A nanobody on the surface of the ribosomal silencing factor RsfS

The surface that this nanobody covers on RsfS from Spirochaetota is built from the face of a β-sheet, a neighbouring helical stretch and the loops around them. It is rich in aromatic and aliphatic side chains, with polar groups along its rim. Every structure and every effect on binding described here comes from computation rather than measurement.

Target sequence: MGGTVLDSKAFAYQSAEILAQHKALNVLVMDVHEIAGWADYFVLATSTSSTHMRGLQKHIEEFLDSEKIDLLNRPEVTDDQCWLLMDAQDVIINIMSAEAREFYDLESLWFNAPRFAVTFRGNGI

Starting nanobody sequence: EVQLVESGGGVVQPGGSLRLSCVASRITRPLPIMAWYRQTPGNQRDWLATIFLPGTTNYADSVKGRFTVSRDNAKNTVYLQMNSLRPEDTALYYCRDTGHRYWGQGTLVTVSS

A model of the two together, with the target as the first chain:
Amino acid sequence: MGGTVLDSKAFAYQSAEILAQHKALNVLVMDVHEIAGWADYFVLATSTSSTHMRGLQKHIEEFLDSEKIDLLNRPEVTDDQCWLLMDAQDVIINIMSAEAREFYDLESLWFNAPRFAVTFRGNGI
Amino acid sequence: EVQLVESGGGVVQPGGSLRLSCVASRITRPLPIMAWYRQTPGNQRDWLATIFLPGTTNYADSVKGRFTVSRDNAKNTVYLQMNSLRPEDTALYYCRDTGHRYWGQGTLVTVSS
Repeated sequence: MGGTVLDSKAFAYQSAEILAQHKALNVLVMDVHEIAGWADYFVLATSTSSTHMRGLQKHIEEFLDSEKIDLLNRPEVTDDQCWLLMDAQDVIINIMSAEAREFYDLESLWFNAPRFAVTFRGNGI
Repeated sequence: EVQLVESGGGVVQPGGSLRLSCVASRITRPLPIMAWYRQTPGNQRDWLATIFLPGTTNYADSVKGRFTVSRDNAKNTVYLQMNSLRPEDTALYYCRDTGHRYWGQGTLVTVSS
């Protein structure tokens, strides 16, 4: 029912939808549960500036608060503001600049994980 | 393709400490995610700890407070500092960059009196 939908899969996809709604680019959910052994999903999204990255972070934090979900660790960001990581235990949310995303290439790291692009689907696209 | 080599294992008495190293080669950038696992005969590999490039670390409950993962990106090396070792920590220890199927040979830790 609703509780099982807000398990790690539901949380991953709802977080991805929020990111896409707020103009993150190339939002992707990767299912790593059979590969990683310690996480179920990676969510990747591209931010266009450090200000945009922090805005995306805020929207995710508001979602977490509304669902009464706690992060396992506080969010961490690289010194250059190019990779923000939010650790929700079974779901790892990664908001990255385009340059960092290409450089670290988490998509190739998980090359054998099923992955699904997420687009904004609000009131009409 | 990435190659990972574990080292630093050995024989130690209960309550002792060891530091394991995992050296990565054939890489073109710092590895964004690294994890430690261990395996006893006849069992599946157990996850122990993960470290992300931004700095976040996670630990399995069985080792939290006793083990610390850290990294030195200039040396392409990840460490596992193991303190307060117990006989049940006896295992073959492995590192991975978490997306690859390859397991190295591992490094053996034996905790015995």

Residues are numbered sequentially along each chain, without an antibody numbering scheme. In the starting model, the binder's CDR1 lies against the target's helical residues Phe103, Tyr104, Leu106 and Leu109. CDR2 covers the strand residues Phe42, Trp83, Leu85, Asp87 and Ile92. The target's loop residue Trp38 meets both of these CDRs and the framework, while CDR3 rests on the target's Trp110. Each variant is made from the best design so far and compared with it, and mutations always refer to the binder.

Pro30Arg replaces a CDR1 proline that packs against the target's Phe103. The mutation is predicted to diminish binding. The arginine only grazes the target's Tyr104, and the contact with Phe103 is gone. A compact, rigid ring probably suits this aromatic neighbour better than a long, charged chain, and may also steady the loop. The proline stays.

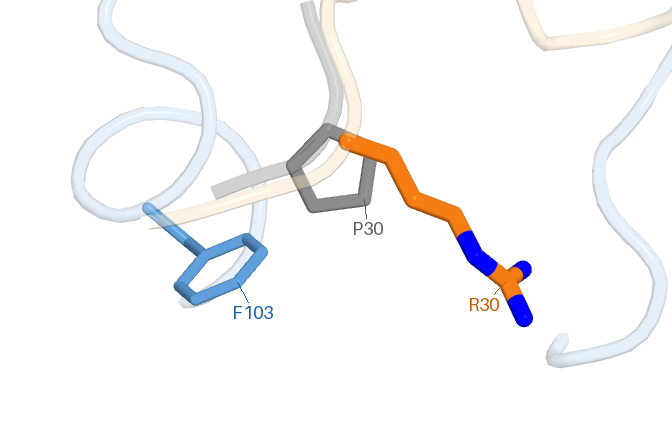
Pro30Arg beside the target's Phe103, with the old side chain in gray, the new one in orange and target residues in blue. Each close-up shows one of several predicted models, with close polar atoms joined by dashes; a bond that most other predictions lack is treated as absent in the text.

Asn58Arg alters a CDR2 residue that hydrogen-bonds to the target's Asp87. This variant is expected to enhance affinity and becomes the best design so far. The arginine forms a salt bridge with Asp87, packs against the target's Leu72, Asp87 and Gln89, and hydrogen-bonds to the backbone of Trp38 and Gln89. Elsewhere, the binder's Pro54 gains contact with the target's Val77, while its Tyr37 loses a hydrogen bond to the backbone of Ala36. A plausible reading is that asparagine leaves room here that a larger side chain can use.

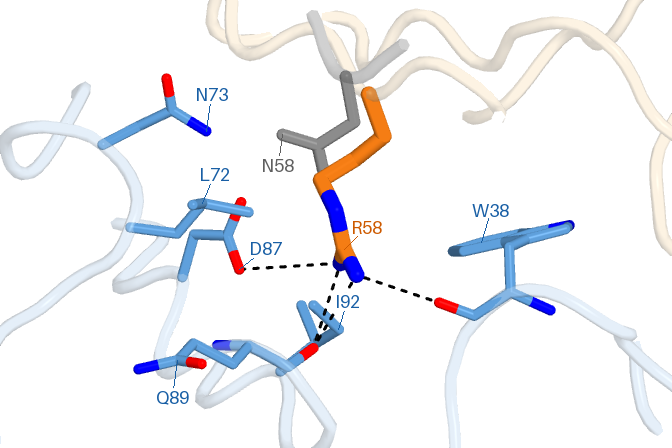
Asn58Arg with the target's Trp38, Leu72, Asp87 and Gln89.

Pro32Leu/Phe52Tyr/Leu53Phe/Asp97Ile changes all three CDRs. The binder's Pro32 packs on the target's Trp83, Tyr104 and Leu106, Phe52 on Trp38, Phe42, Leu85 and Ile92, and Leu53 on Trp83 and Tyr104, while Asp97 just brushes Leu109. Together the mutations are predicted to diminish binding greatly. The model finds no reliable placement for the binder, so new contacts cannot be read. Losing the proline ring or adding a hydroxyl among hydrophobic residues could be costly, but no single mutation can be blamed, and none is kept.

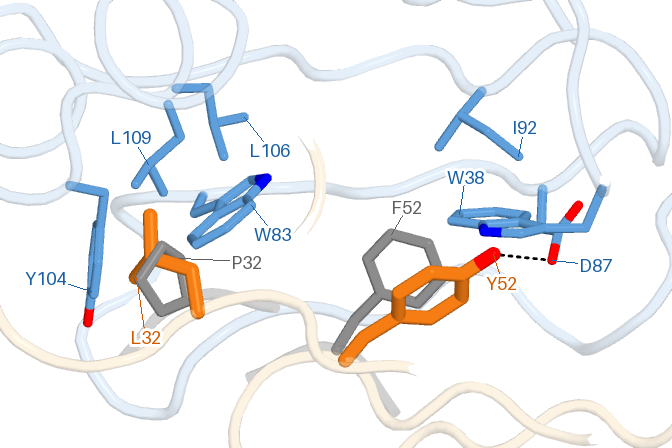
Phe52Tyr and Pro32Leu with the target's Trp38, Trp83, Ile92, Tyr104 and Leu106.

Gly99Asn adds a side chain in CDR3, where the glycine makes only faint contact with the target's Leu109 and Phe111. Predicted binding is essentially unchanged. The asparagine lies just as loosely against the target's Ser108 and Leu109, apparently finding no firm partner for its amide, and it is not carried forward.

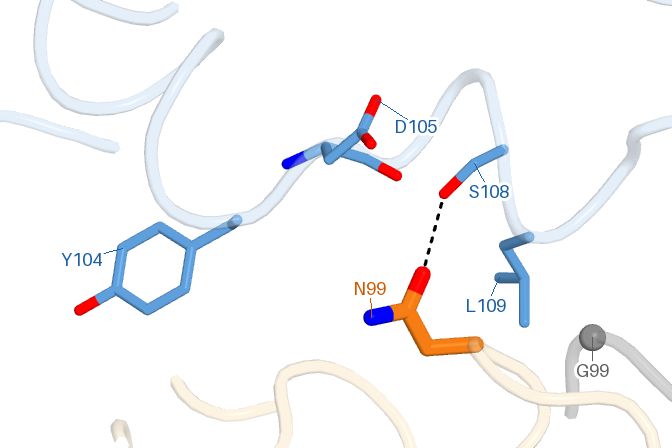
Gly99Asn near the target's Ser108 and Leu109, with the old binder laid onto the new pose.

In Thr56Phe, the residue replaced is a CDR2 threonine that sits against the target's Asn73, Leu85 and Asp87. The change is expected to reduce affinity. The ring keeps Leu85 but otherwise turns to the target's Glu76 and Val77. Contacts shift across the interface: some appear, but the binder's Arg29, Phe52 and Leu53 lose their packing on Tyr104, Ile92 and Trp83, respectively. The bulky ring seems to disturb how its neighbours sit, so threonine is retained.

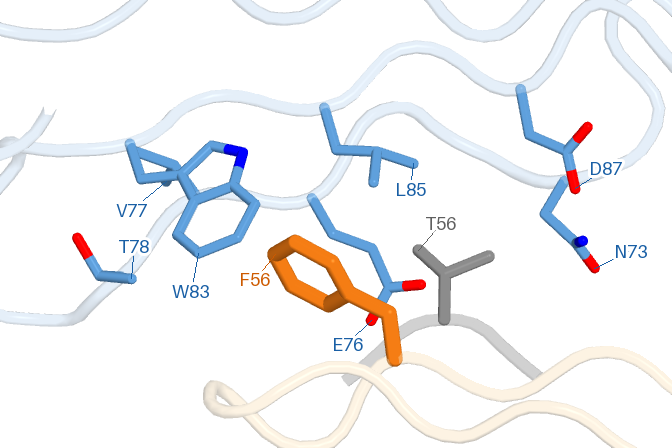
Thr56Phe with the target's Asn73, Glu76, Val77, Leu85 and Asp87.

Ile33Leu reshapes a CDR1 side chain that touches the target's Trp38, Phe42, Leu106 and Leu109. Affinity is expected to stay about the same. Leucine keeps Phe42 and Leu109 and gives up the other two, which suggests that this hydrophobic patch accepts more than one aliphatic shape. The best design so far keeps its isoleucine.

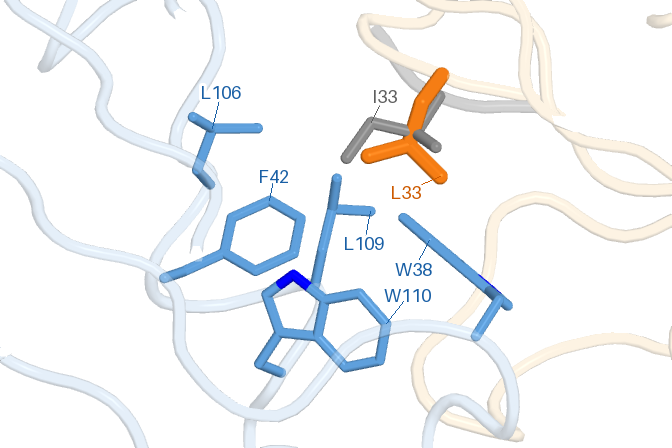
Ile33Leu among the target's Trp38, Phe42, Leu106 and Leu109.

Ile33Val/Leu53Ile/Thr98Gly/Gly99Glu revisits that isoleucine along with three other positions. The binder's Leu53 lies on the target's Trp83 and Tyr104, Thr98 packs on Trp38 and Trp110, and Gly99 scarcely reaches Leu109 and Phe111. The combination is predicted to boost binding, and all four mutations pass into the best design so far. Val33 packs on the target's Trp38 and Trp110, Ile53 keeps the partners of the leucine, and Gly98 makes little contact. The binder's Tyr37 regains its hydrogen bond to Ala36, while Arg29 and Phe52 lose their packing on Tyr104 and Ile92.

The most extensive new contacts belong to Glu99. It packs against the target's Ile35, Trp110, Phe111 and Asn112, forms a backbone-to-backbone hydrogen bond with Leu109, and hydrogen-bonds to the backbone of Phe111 and Asn112 as well as to the Asn112 side chain. A carboxylate is a good acceptor for a loop's exposed amide groups, and a glycine next door may help it get there. Because the four mutations arrive together, however, the gain cannot be assigned to any one.

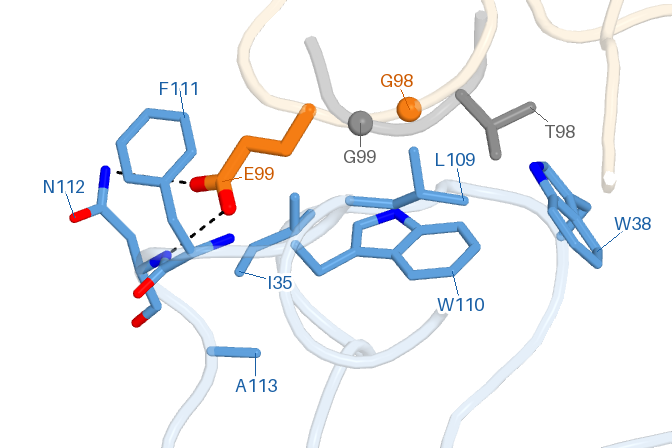
Gly99Glu and Thr98Gly with the target's Ile35, Trp38, Leu109, Trp110, Phe111 and Asn112.

Arg58Gln exchanges the arginine that pairs with the target's Asp87, packs on Leu72 and hydrogen-bonds to the backbone of Trp38 and Gln89. No clear change in binding is predicted. Glutamine packs on and hydrogen-bonds to Asp87 and keeps the bond to the Gln89 backbone, while the binder's Phe52 recovers contact with Ile92. The salt bridge therefore appears dispensable, although arginine remains in place for now.

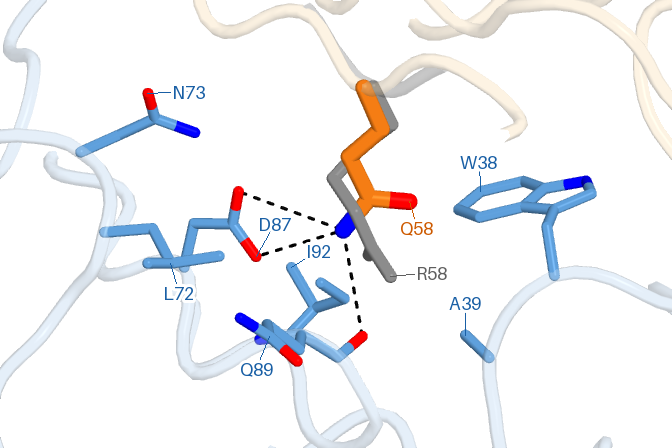
Arg58Gln with the target's Trp38, Leu72, Asp87 and Gln89.

Phe52Pro acts on the CDR2 ring that now lies among the target's Trp38, Phe42, Trp83 and Leu85. A large reduction in affinity is expected. Proline reaches only Leu85, and the binder's Val33 and Ile53 lose contact with the target's Trp110 and Trp83. The likely cause is a gap in the hydrophobic centre of the interface, perhaps worsened by the constraint that proline puts on the backbone. Phenylalanine stays.

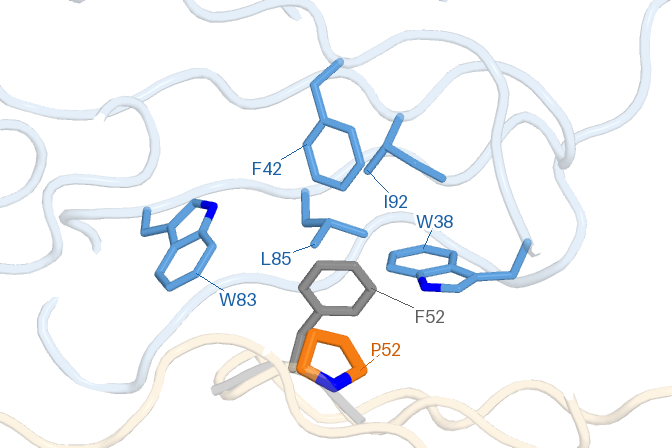
Phe52Pro with the target's Trp38, Phe42, Trp83 and Leu85.

Pro54Phe/Gly55Lys/Arg58Met/Asp97Met combines three CDR2 mutations with one in CDR3. The binder's Pro54 nestles against the target's Glu76, Val77, Thr78, Trp83 and Leu85, and Arg58 holds its contacts around Asp87. Gly55 and Asp97 only skim Glu76 and Leu109, respectively. This variant is predicted to diminish binding sharply and is set aside. No dependable bound structure emerges. Replacing a closely surrounded proline with a large ring is a plausible cause, but the four effects cannot be separated.

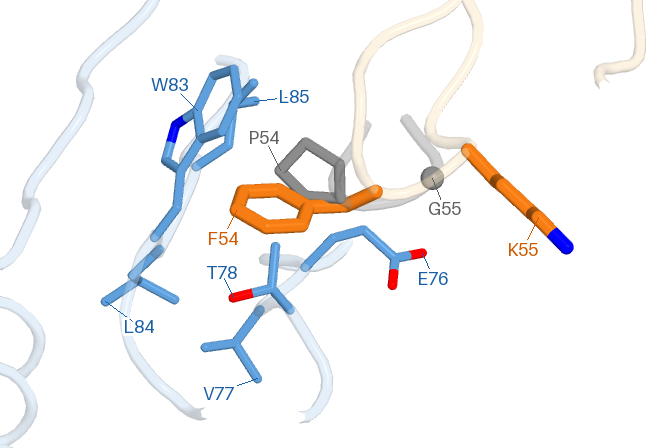
Pro54Phe and Gly55Lys near the target's Glu76, Val77, Thr78, Trp83 and Leu85, with the variant laid onto the earlier design's pose.

Arg29Phe concerns a CDR1 arginine that packs on the target's Phe103 and hydrogen-bonds to its backbone. The substitution is expected to reduce affinity and is not adopted. The new ring still packs on Phe103, but the hydrogen bond disappears. Backbone carbonyls at the end of a helix often need a donor, which may be why arginine serves better here than a purely hydrophobic group.

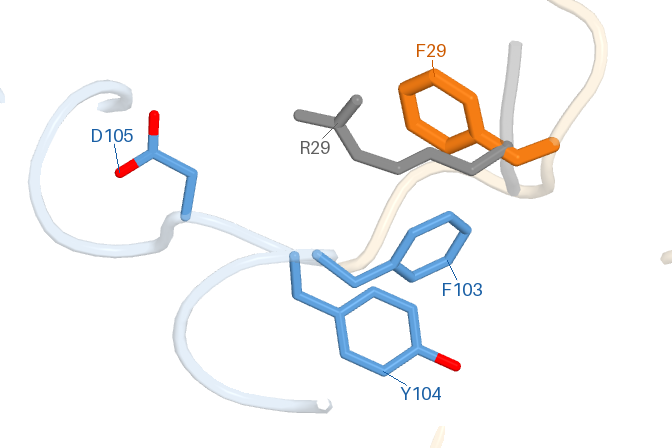
Arg29Phe with the target's Phe103, Tyr104 and Asp105.

Ile53Phe enlarges the CDR2 residue that rests on the target's Trp83 and Tyr104. Binding is predicted to hold roughly steady. The ring keeps both partners and adds Thr78. Elsewhere the binder gains packing on Tyr104 and Ile92, but Arg29 loses its hydrogen bond and Pro54 its contact with Val77. Gains and losses may offset each other at a site that seems open to several hydrophobic shapes, and isoleucine is kept.

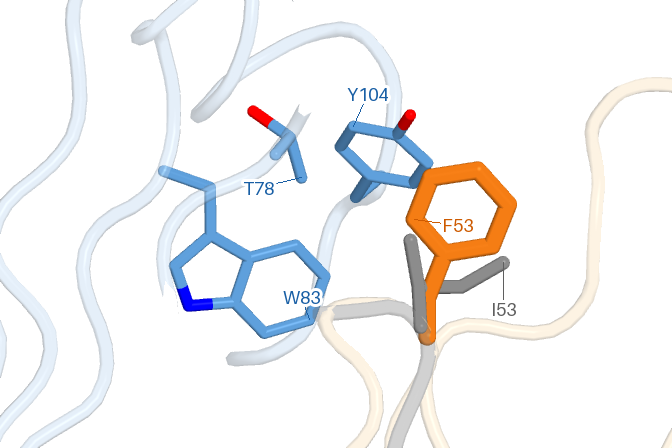
Ile53Phe with the target's Thr78, Trp83 and Tyr104.

His100Ile replaces a CDR3 histidine that packs against the target's Phe111. The expected affinity is much as before. Isoleucine makes only a glancing contact with Phe111, so close packing at this spot probably contributes little. Histidine remains.

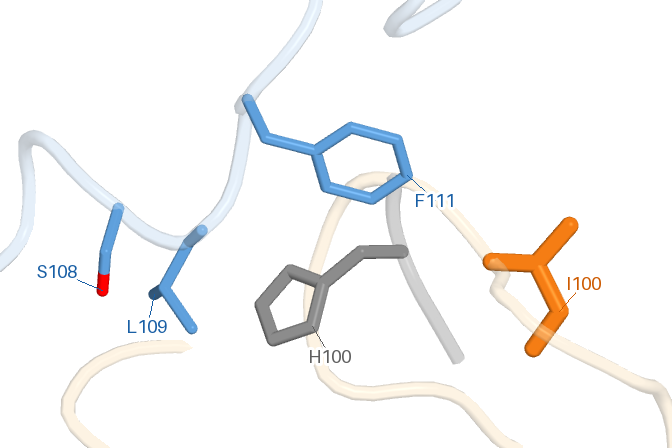
His100Ile near the target's Ser108, Leu109 and Phe111.

Gly55Leu puts a side chain on the CDR2 glycine that lies just within reach of the target's Glu76. The mutation is predicted neither to boost nor to diminish binding appreciably. Leucine makes no persistent contact with the target, and small gains and losses occur elsewhere. Its bulk presumably points into solvent, and it is not taken forward.

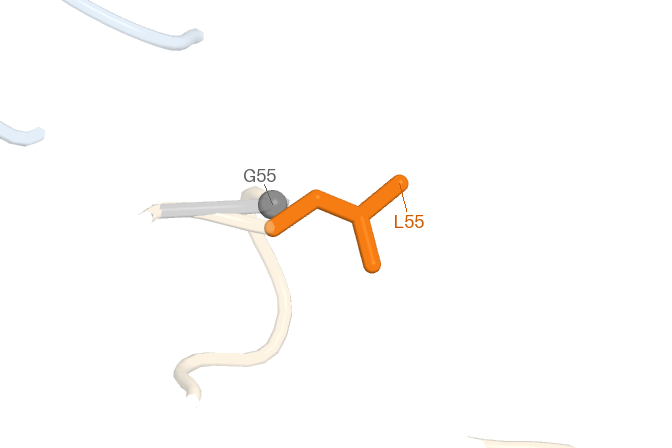
Gly55Leu, with no target residue close enough to be drawn.

Pro32Gly removes the CDR1 ring that packs on the target's Trp83, Tyr104, Leu106 and Leu109. This is predicted to diminish binding. Glycine retains only slight contact with Trp83 and Tyr104. It probably leaves a hydrophobic hollow unfilled and makes the loop more flexible, so the proline is preserved.

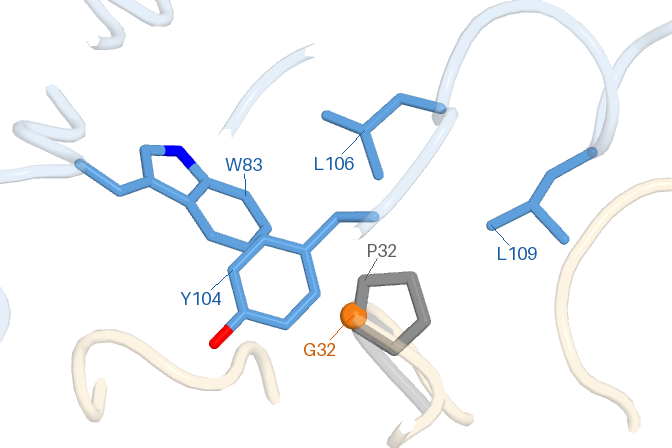
Pro32Gly with the target's Trp83, Tyr104, Leu106 and Leu109.

Arg58Leu returns to the arginine with its salt bridge to the target's Asp87, its packing on Leu72 and its hydrogen bonds to the backbone of Trp38 and Gln89. Here affinity is expected to be enhanced, and the variant becomes the best design so far. Leucine gives up all of those polar bonds and packs on the target's Trp38 and Asp87. The binder's Trp47 gains contact with Gly37 and Arg29 with Tyr104, while Thr56 loses Asp87. Taken with the asparagine, arginine and glutamine results, this suggests that filling the space matters more than charge pairing, and that nonpolar contact with Trp38 is a good way to fill it.

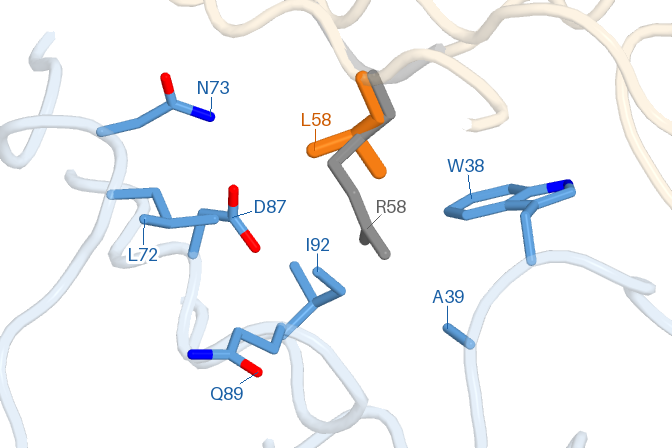
Arg58Leu with the target's Trp38, Leu72, Asp87 and Gln89.

The best design overall carries Ile33Val/Leu53Ile/Asn58Leu/Thr98Gly/Gly99Glu. Its interface is modelled with confidence, and it is predicted to bind far better than the starting nanobody.

Final nanobody sequence: EVQLVESGGGVVQPGGSLRLSCVASRITRPLPVMAWYRQTPGNQRDWLATIFIPGTTLYADSVKGRFTVSRDNAKNTVYLQMNSLRPEDTALYYCRDGEHRYWGQGTLVTVSS

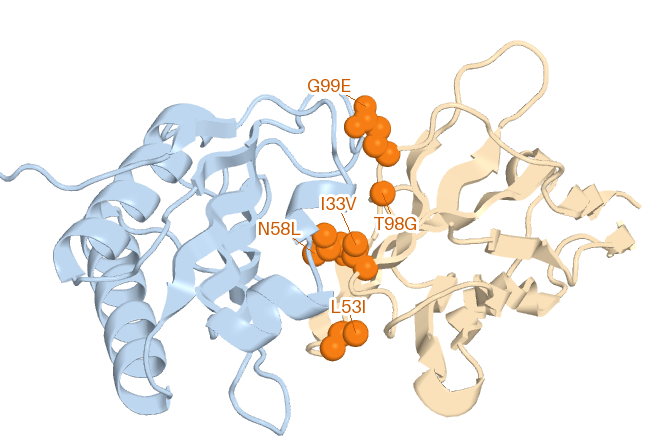
The final complex, with the target in pale blue, the binder in pale orange and the side chains that differ from the start as orange spheres.

The predictions favor a binder that covers the hydrophobic centre of this surface closely. They call for phenylalanine at binder position 52, against the target's Trp38, Trp83, Leu85 and Ile92, and prolines at 30 and 32, against Phe103 and the hollow around Tyr104. Leucine is the preferred residue among those tried at 58, beside the target's Trp38, where a salt bridge to Asp87 is unnecessary. Aliphatic residues suit position 33, and either aliphatic or aromatic ones suit 53. Pro54 is also well packed, although it is never varied alone.

At the rim, the predictions favor hydrogen bonds to the target's backbone: from the binder's Arg29 to Phe103 and Tyr104, and from Glu99 to the stretch between Leu109 and Asn112, the latter supported only as part of a set with Val33, Ile53 and Gly98. They weigh against stripping the rings from binder positions 30, 32 or 52, removing the donor at 29, or placing a bulky aromatic at 56. Adding hydrophobic side chains at the peripheral positions 55 and 100 brings no predicted benefit.